Mutating a minibinder against an Actinomycetes NYN domain-containing protein

Target sequence: MSQYFTMGEESLWNPSSGAARLFLRQTAVFEAELGLPSGLGPMDDDECQIDPVALGAFAHAVLTYHGRTPHAVILALSEGFTATLLVLAQRAGVEVCWTPPDHDKDGHLRDAQVSSRPPASLAAEPKTQGLKVKVRELDQLMPR

Starting binder: SLSPAEAERLKREALRILDGIVHNDREYSRRKLEIRRMAKKGVDLREAVRLARELRAAVREAAQ

Co-folded model of the target and the binder:
């Protein structure tokens, strides 16, 4: 028996009930860790209604957490969930921001120093590239 | 005009057909959800089965 993750009259994901249950339980864990609602409503009559505004804020918080944690085991345990959540957020119309959070003190950088170190491409970090690959793979595997 | 047993049979048939449709198309997803909601409400169950079969055929043809 399958279930539906919906936004209005649109189905964004139509998983098996087992996959839906696992995903919603993982969602609840991250809601608790981050102190934020996910925008995923209760599973009623095999439908989970999505609030795209709340989902966008939650997805970005999860992505920020992923970018900031150095723990390889935490990353391994959470990458699949993070990628699945990002597929849903993108399907809900959320623009995913892959830029690390410590941007934008333009005045400070111009005033404070001339650095001999070239700016690194933060979007090219191996864990960010791995996550992007996983998102593309899961988008192919998650039926609507 | 439908007996409770026949209504349940048609509802389950429509849902079974929809569960077998695998796609990643927004228009098909809208149609699939609409048909599913029709079947779950128990309204016009013969039409729900017909529409589910029609959607399955359209998805299969698009996959060729």
């Amino acid at each position: 028996m399958s279930q539906y993750f919906t936004m209005g009259e649109e189905s964004l994901w139509n998983p098996s009930s087992g996959a839906a249950r696992l995903f919603l339980r993982q969602t609840a864990v991250f809601e608790a860790e981050l102190g934020l609602p996910s925008g995923l409503g209760p599973m009623d009559d095999d439908e989970c209604q999505i609030d795209p505004v709340a989902l966008g804020a939650f997805a970005h918080a999860v992505l920020t957490y992923h970018g900031r944690t150095p723990h390889a085991v935490i990353l391994a345990l959470s990458e699949g969930f993070t990628a699945t959540l990002l597929v849903l957020a993108q399907r809900a119309g959320v623009e995913v921001c892959w830029t690390p959070p410590d941007h934008d003190k333009d005045g400070h950088l111009r005033d404070a120093q001339v650095s001999s170190r070239p700016p690194a491409s933060l979007a090219a970090e191996p864990k960010t590239q791995g996550l992007k690959v996983k998102v593309r793979e899961l988008d192919q595997l998650m039926p609507r | 005009s439908l007996s409770p047993a026949e209504a349940e049979r048609l509802k389950r048939e429509a849902l079974r057909i929809l569960d077998g449709i695998v796609h990643n198309d927004r228009e098909y997803s809208r149609r699939k959800l609409e048909i599913r909601r029709m079947a779950k409400k128990g309204v016009d169950l013969r039409e729900a089965v017909r529409l589910a079969r029609e959607l399955r055929a359209a998805v299969r043809e698009a996959a060729q």

All structures here are computed, and so is every verdict on whether a mutation strengthens, weakens or maintains binding; none is measured.

1. Problem: The binder's Asp25, in a loop, only grazes the target's Arg144. What does Asp25Glu do? Solution: The variant is predicted to bind far worse than the starting design, and it cannot be placed reliably on the target. The contacts do not explain this, though the loop may need the shorter side chain to hold its shape.

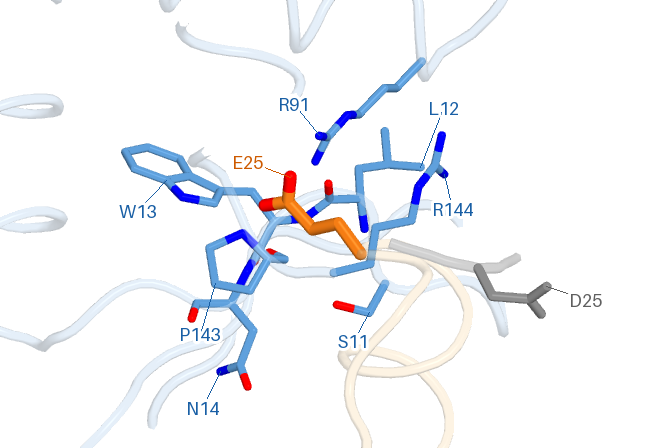
Asp25Glu, laid onto the earlier pose near the target's Arg91, Pro143 and Arg144, with the old side chain gray, the new one orange and target residues blue. In every panel, a dashed line is a polar contact in that particular model; some don't hold up in repeat predictions, and the text doesn't count them.

2. Problem: Arg30, in the binder's second helix, brushes the target's Glu9. How does Arg30Lys compare? Solution: Predicted binding is about the same, and the starting design is kept. The lysine rests against the target's Glu10. Either positive side chain probably suits this acidic patch.

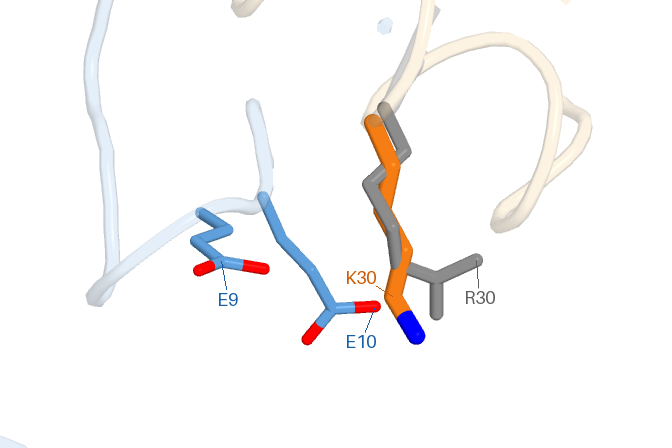
Arg30Lys beside the target's Glu9 and Glu10.

3. Problem: Lys32, on the same binder helix, forms a hydrogen bond with the target's Asn14. What follows from Lys32Glu? Solution: The modelled interaction gets much weaker, with no trustworthy arrangement of the two proteins. Glutamate cannot donate a hydrogen bond as lysine does, and it brings negative charge toward a largely acidic surface; either could be responsible.

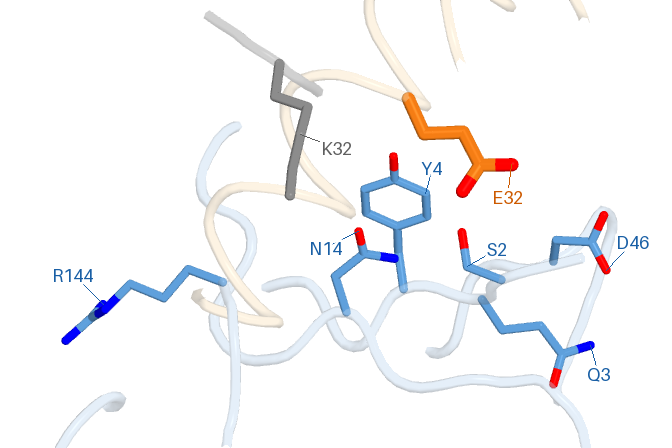
Lys32Glu, laid onto the earlier pose near the target's Tyr4, Asn14 and Asp46.

4. Problem: The binder's Leu33, also in the second helix, nestles against the target's Tyr4, Thr6, Glu9, Glu10 and Ser11. What is the effect of Leu33Asn? Solution: This variant is predicted to bind worse. Asparagine gives up that packing for a hydrogen bond to the backbone of Glu9, and the binder's Lys40 loses its salt bridge with the target's Asp46. A polar bond seems a poor exchange for leucine's broad nonpolar contact.

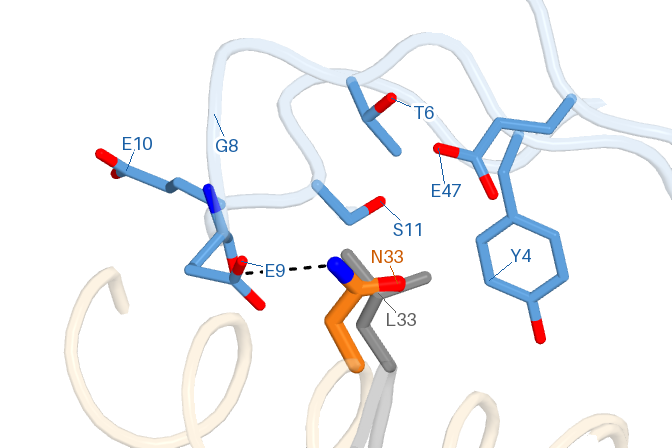
Leu33Asn among the target's Tyr4, Thr6, Glu9, Glu10 and Ser11.

5. Problem: This trial pairs Asp25Tyr with Leu33Ile, changing the binder's light touch on the target's Arg144 and its packing around Tyr4 and Thr6. How does the pair fare? Solution: Predicted binding falls sharply, and the binder's position becomes uncertain. Tyrosine might distort the loop, or isoleucine, which branches closer to the backbone, might fit less well than leucine. The trial cannot separate them.

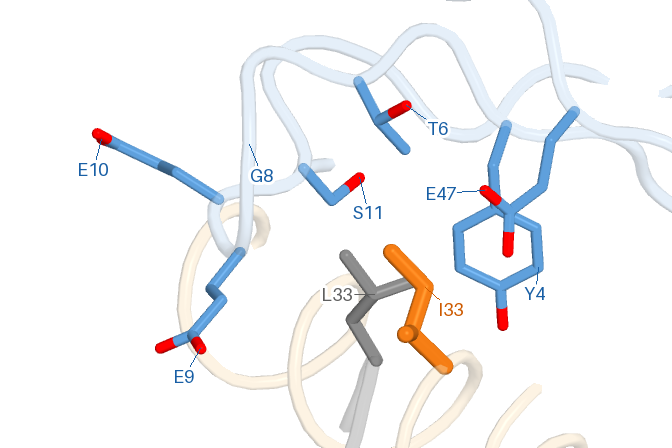
Leu33Ile, laid onto the earlier pose near the target's Tyr4, Thr6 and Ser11.

6. Problem: Asp19, in the binder's first helix, hydrogen-bonds to the target's Ser2. The binder's loop residue Asn24 bonds to the target's Arg91, Arg144 and the backbone of Asp139. What happens with Asp19Glu and Asn24Tyr together? Solution: The modelled interaction holds roughly level, so neither is adopted. Glu19 keeps the bond to Ser2, adds one to its backbone and touches Met1. Tyr24 abandons the asparagine's bonds and lies along the target's Leu141, Met142 and Pro143. Gains and losses may cancel.

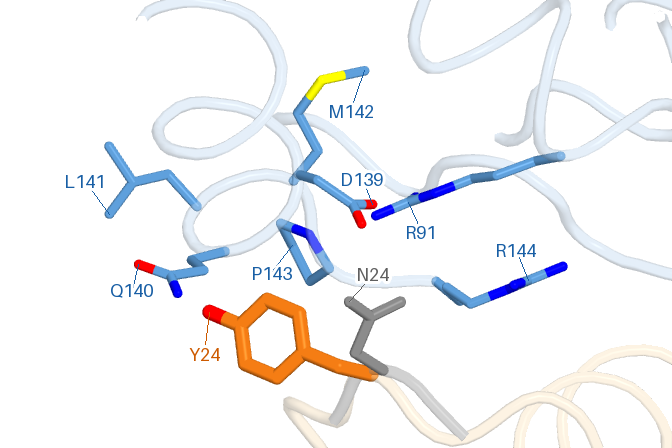
Asn24Tyr near the target's Arg91, Leu141, Met142, Pro143 and Arg144.

7. Problem: Arg26, in the binder's second helix, forms a salt bridge with the target's Glu10 and leans on Arg144 despite their like charges. What does Arg26Asn bring? Solution: The modelled interaction gets weaker. Asparagine still touches Arg144 and now hydrogen-bonds to it, but the salt bridge is gone. Pairing with Glu10 appears to be worth more than relief from the repulsion.

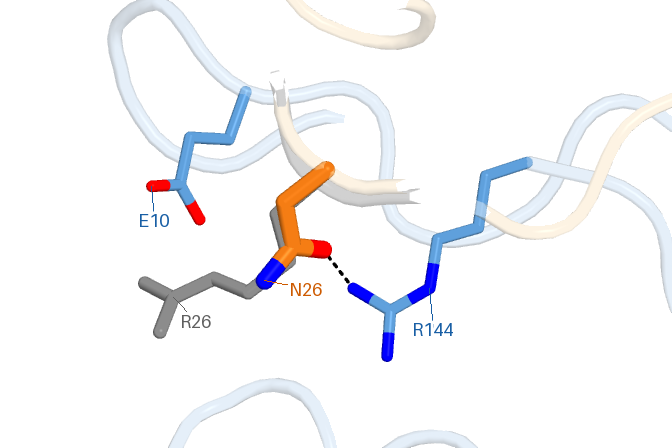
Arg26Asn with the target's Glu10 and Arg144.

8. Problem: The binder's Asp19 has its hydrogen bond to the target's Ser2. What about Asp19Arg? Solution: The binder is predicted to bind much worse and finds no dependable placement. Aspartate and glutamate can both accept a bond from serine, whereas arginine is a bulky, positive donor that probably suits this spot poorly.

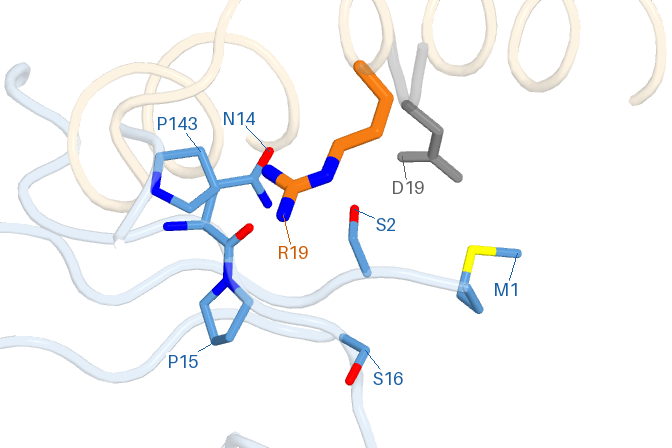
Asp19Arg, laid onto the earlier pose near the target's Met1, Ser2 and Asn14.

9. Problem: Arg36, in the binder's second helix, touches the target's Tyr4 and Asp46, bonds to the backbone of Asp45 and forms a salt bridge with Glu47. Where does Arg36His lead? Solution: It is predicted to bind better and becomes the best design so far. Histidine retains only the contact with Tyr4. Elsewhere, the binder's Asp19 gains a bond to the backbone of the target's Ser2, while the binder's Lys40 settles against Asp46 and loses its salt bridge to Asp45. The contacts do not readily explain the gain; perhaps a compact ring fits beside Tyr4 more comfortably.

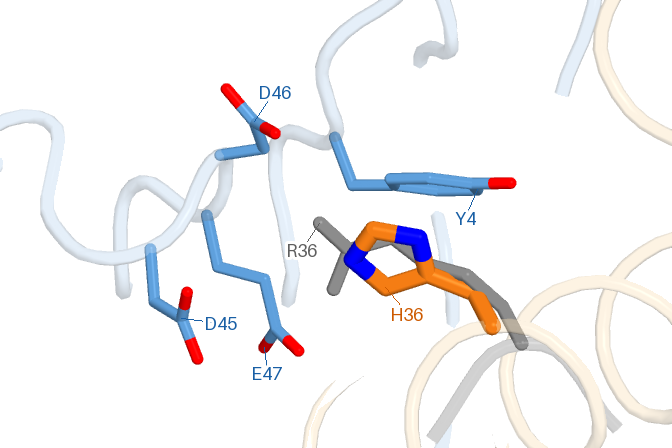
Arg36His with the target's Tyr4, Asp45, Asp46 and Glu47.

10. Problem: The design now carries His36. Its Leu18, in the first helix, makes only glancing contact with the target's Tyr4. What comes of Leu18Thr? Solution: Predicted binding is essentially unchanged, and leucine stays. Threonine is just as marginal a neighbor to Tyr4, which suggests that this position contributes little directly.

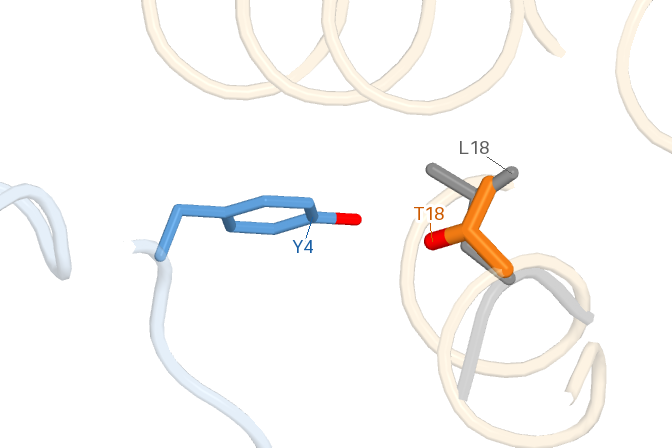
Leu18Thr near the target's Tyr4.

11. Problem: The binder's Leu33 still sits against the target's Tyr4, Thr6, Glu9, Glu10 and Ser11. How does Leu33Lys perform? Solution: A far weaker interaction is predicted, without a credible bound arrangement. Although glutamates are close, the site probably calls for leucine's nonpolar shape, and partly burying a charge there would be costly.

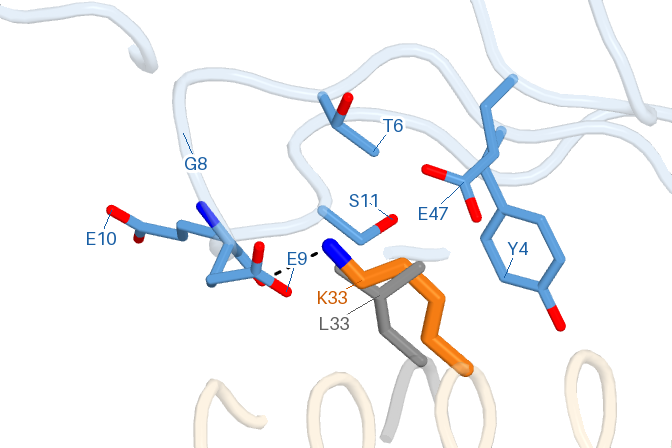
Leu33Lys among the target's Tyr4, Thr6, Glu9, Glu10 and Ser11.

12. Problem: In the binder's second helix, Arg26 pairs with the target's Glu10, and Lys40 with the target's Asp46. What do Arg26Phe and Lys40Glu do together? Solution: The variant is predicted to bind far worse, and where it would sit is unclear. Neither new residue can make the old salt bridge, and Glu40 would face acidic residues. Both changes are plausible causes, and their shares are unknown.

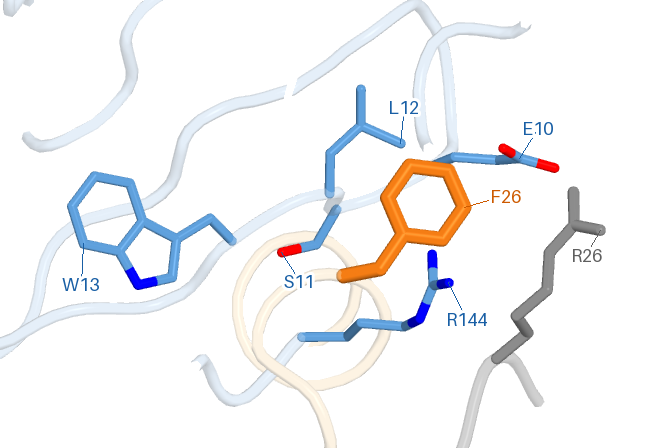
Arg26Phe, laid onto the earlier pose near the target's Glu10, Ser11 and Arg144.

13. Problem: Leu18Trp and Lys40Asn alter the binder residues that skim the target's Tyr4 and pair with its Asp46, respectively. What is the result? Solution: The modelled interaction weakens greatly. Trp18 makes no lasting contact, and Asn40 has a bond to the backbone of the target's Asp45 in place of the salt bridge. The binder's Asn24 also loses its bond to the target's Arg144. The missing charge, the added bulk or both could be to blame.

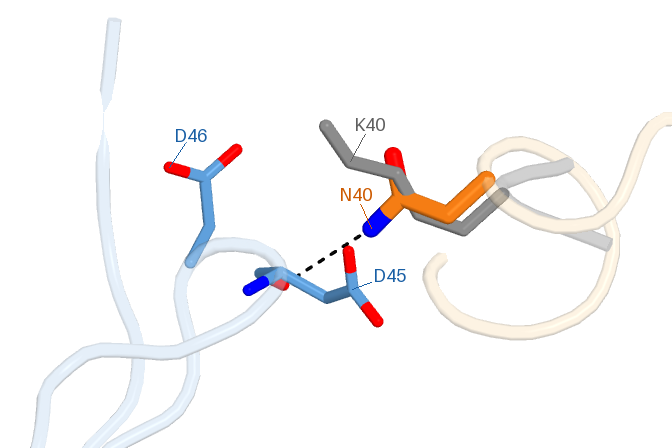
Lys40Asn with the target's Asp45 and Asp46.

14. Problem: Consider Leu18Phe with Leu33Ala. The first binder leucine hardly meets the target's Tyr4, while the second presses on Tyr4, Thr6 and their neighbors. How does this combination do? Solution: Predicted binding is much worse, and no convincing complex emerges. Alanine is probably too small to reproduce leucine's packing, but the phenylalanine may also contribute.

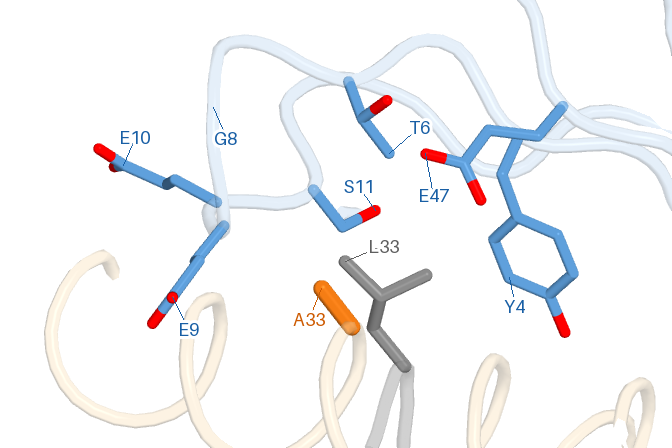
Leu33Ala among the target's Tyr4, Thr6, Glu9, Glu10 and Ser11.

15. Problem: The binder's loop residue His23 rests on the target's Arg144, and their backbones share a hydrogen bond. Ala57, in the binder's third helix, has no persistent target contact. What do His23Thr and Ala57Val produce? Solution: The modelled interaction gets much stronger, making this the best design so far. Thr23 keeps the backbone bond without the packing, Val57 stays clear of the target, and the binder's Leu33 exchanges contact with the target's Glu10 for Glu47. These small shifts hardly explain the gain. Either mutation might steady the binder's shape, but neither is tested alone.

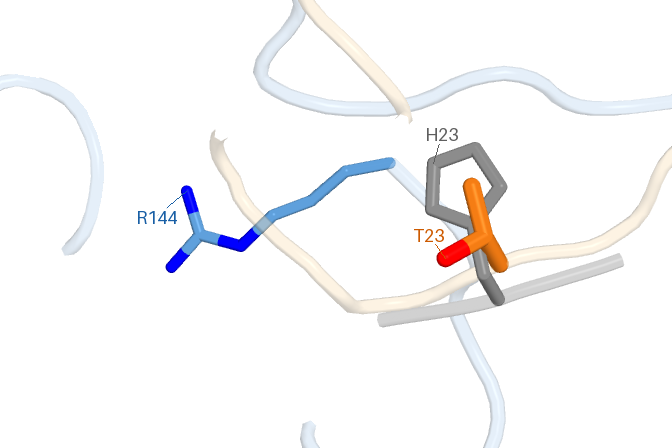
His23Thr beside the target's Arg144.

16. Problem: With Thr23, His36 and Val57 in place, the binder's Arg30 forms a salt bridge with the target's Glu10. What does Arg30Leu change? Solution: The variant is predicted to bind worse. Leucine touches Glu10 without any charge pairing, and the binder's Arg26 loses contact with the target's Arg144. Since lysine was tolerated earlier, positive charge is probably what this position needs.

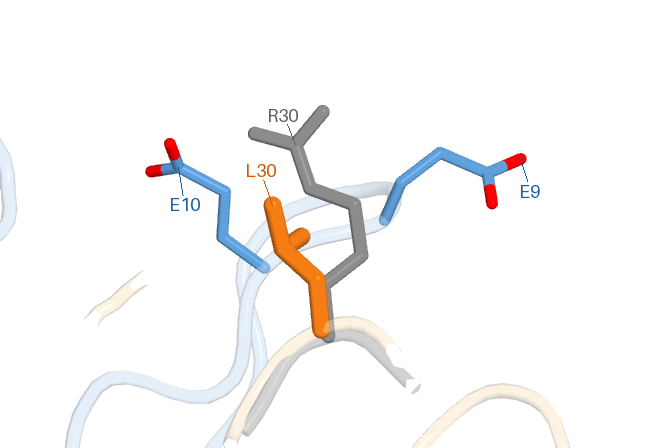
Arg30Leu beside the target's Glu9 and Glu10.

17. Problem: Glu13, in the binder's first helix, makes no regular contact with the target, while Thr23 holds the backbone bond to the target's Arg144. What happens with Glu13Ile and Thr23Gln? Solution: Predicted binding drops steeply. Neither new residue engages the target consistently, the backbone bond disappears, and the binder's Asp19 lets go of the target's Met1 and Ser2. This side of the binder seems to have shifted, though either mutation could be the cause.

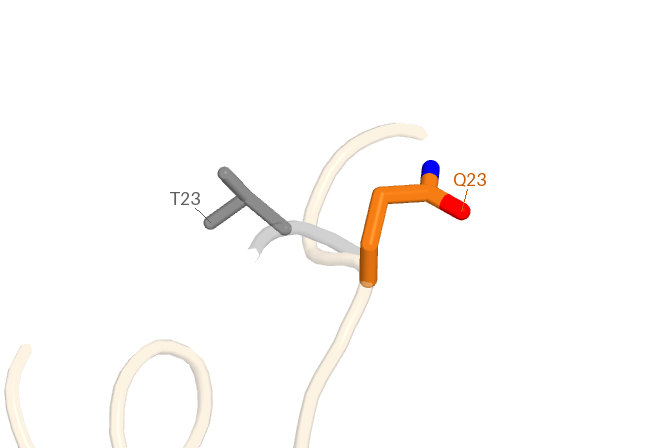
Thr23Gln, with the old binder laid onto the new pose and no target residue close enough to draw.

18. Problem: Ser29, in the binder's second helix, lies against the target's Arg144. How does Ser29Arg turn out? Solution: The modelled interaction gets far weaker. The new arginine still touches Arg144 but sets like charges side by side. The binder's Thr23 loses its backbone bond to that residue, and its Val22 loses contact with the target's Pro143. Crowding and repulsion probably disturb the grip on the target's tail.

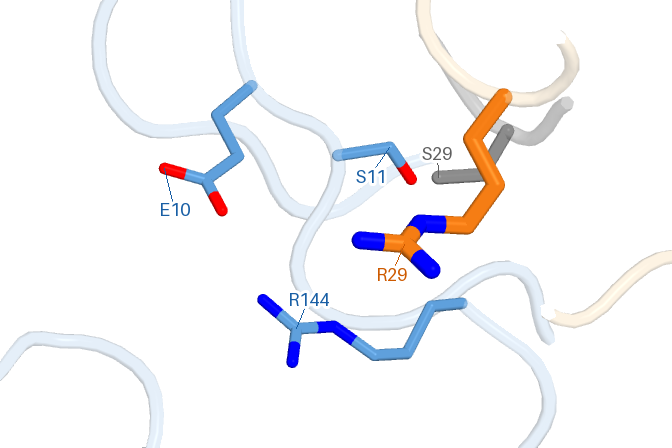
Ser29Arg with the target's Glu10, Ser11 and Arg144.

The best design overall comes from trial 15 and carries His23Thr, Arg36His and Ala57Val. It is predicted to bind far better than the starting design, and its interface is modelled with confidence.

Final binder: SLSPAEAERLKREALRILDGIVTNDREYSRRKLEIHRMAKKGVDLREAVRLARELRVAVREAAQ

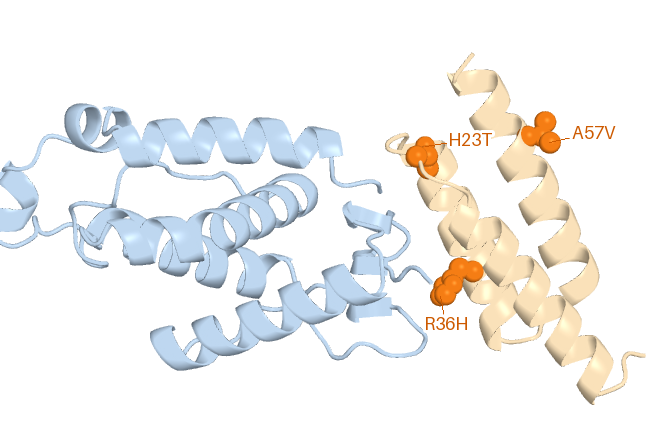
The whole final complex, with the target pale blue, the binder pale orange and the side chains that differ from the start as orange spheres.

What does this target want from a binder? The predictions favor a second helix that sets leucine at position 33 against the target's Tyr4 and Thr6, with histidine at 36 beside Tyr4 and Glu47. Positive binder side chains surround this center: Arg26 and Arg30 pair with the target's Glu10, Arg37 with Glu47 and Lys40 with Asp46, while Lys32 bonds to Asn14. Lysine looks acceptable at 30, and Arg37 was never varied.

At the ends of the target chain, the predictions favor an acidic binder residue at 19 for Ser2, a backbone bond from binder position 23 to Arg144, and a small residue at 29 beside that arginine. The binder's Val22 adds contact with the target's Pro143. Thr23 and Val57 are supported only as a pair.

The computed results argue against reversing the binder's charge at 19 or 32, removing it at 26 or 30, placing arginine at 29 and putting polar or charged residues at 33. Lys40 is also worth keeping, though it was only changed alongside other mutations. So is Asp25, where even glutamate is predicted to be very costly despite how little that position touches the target.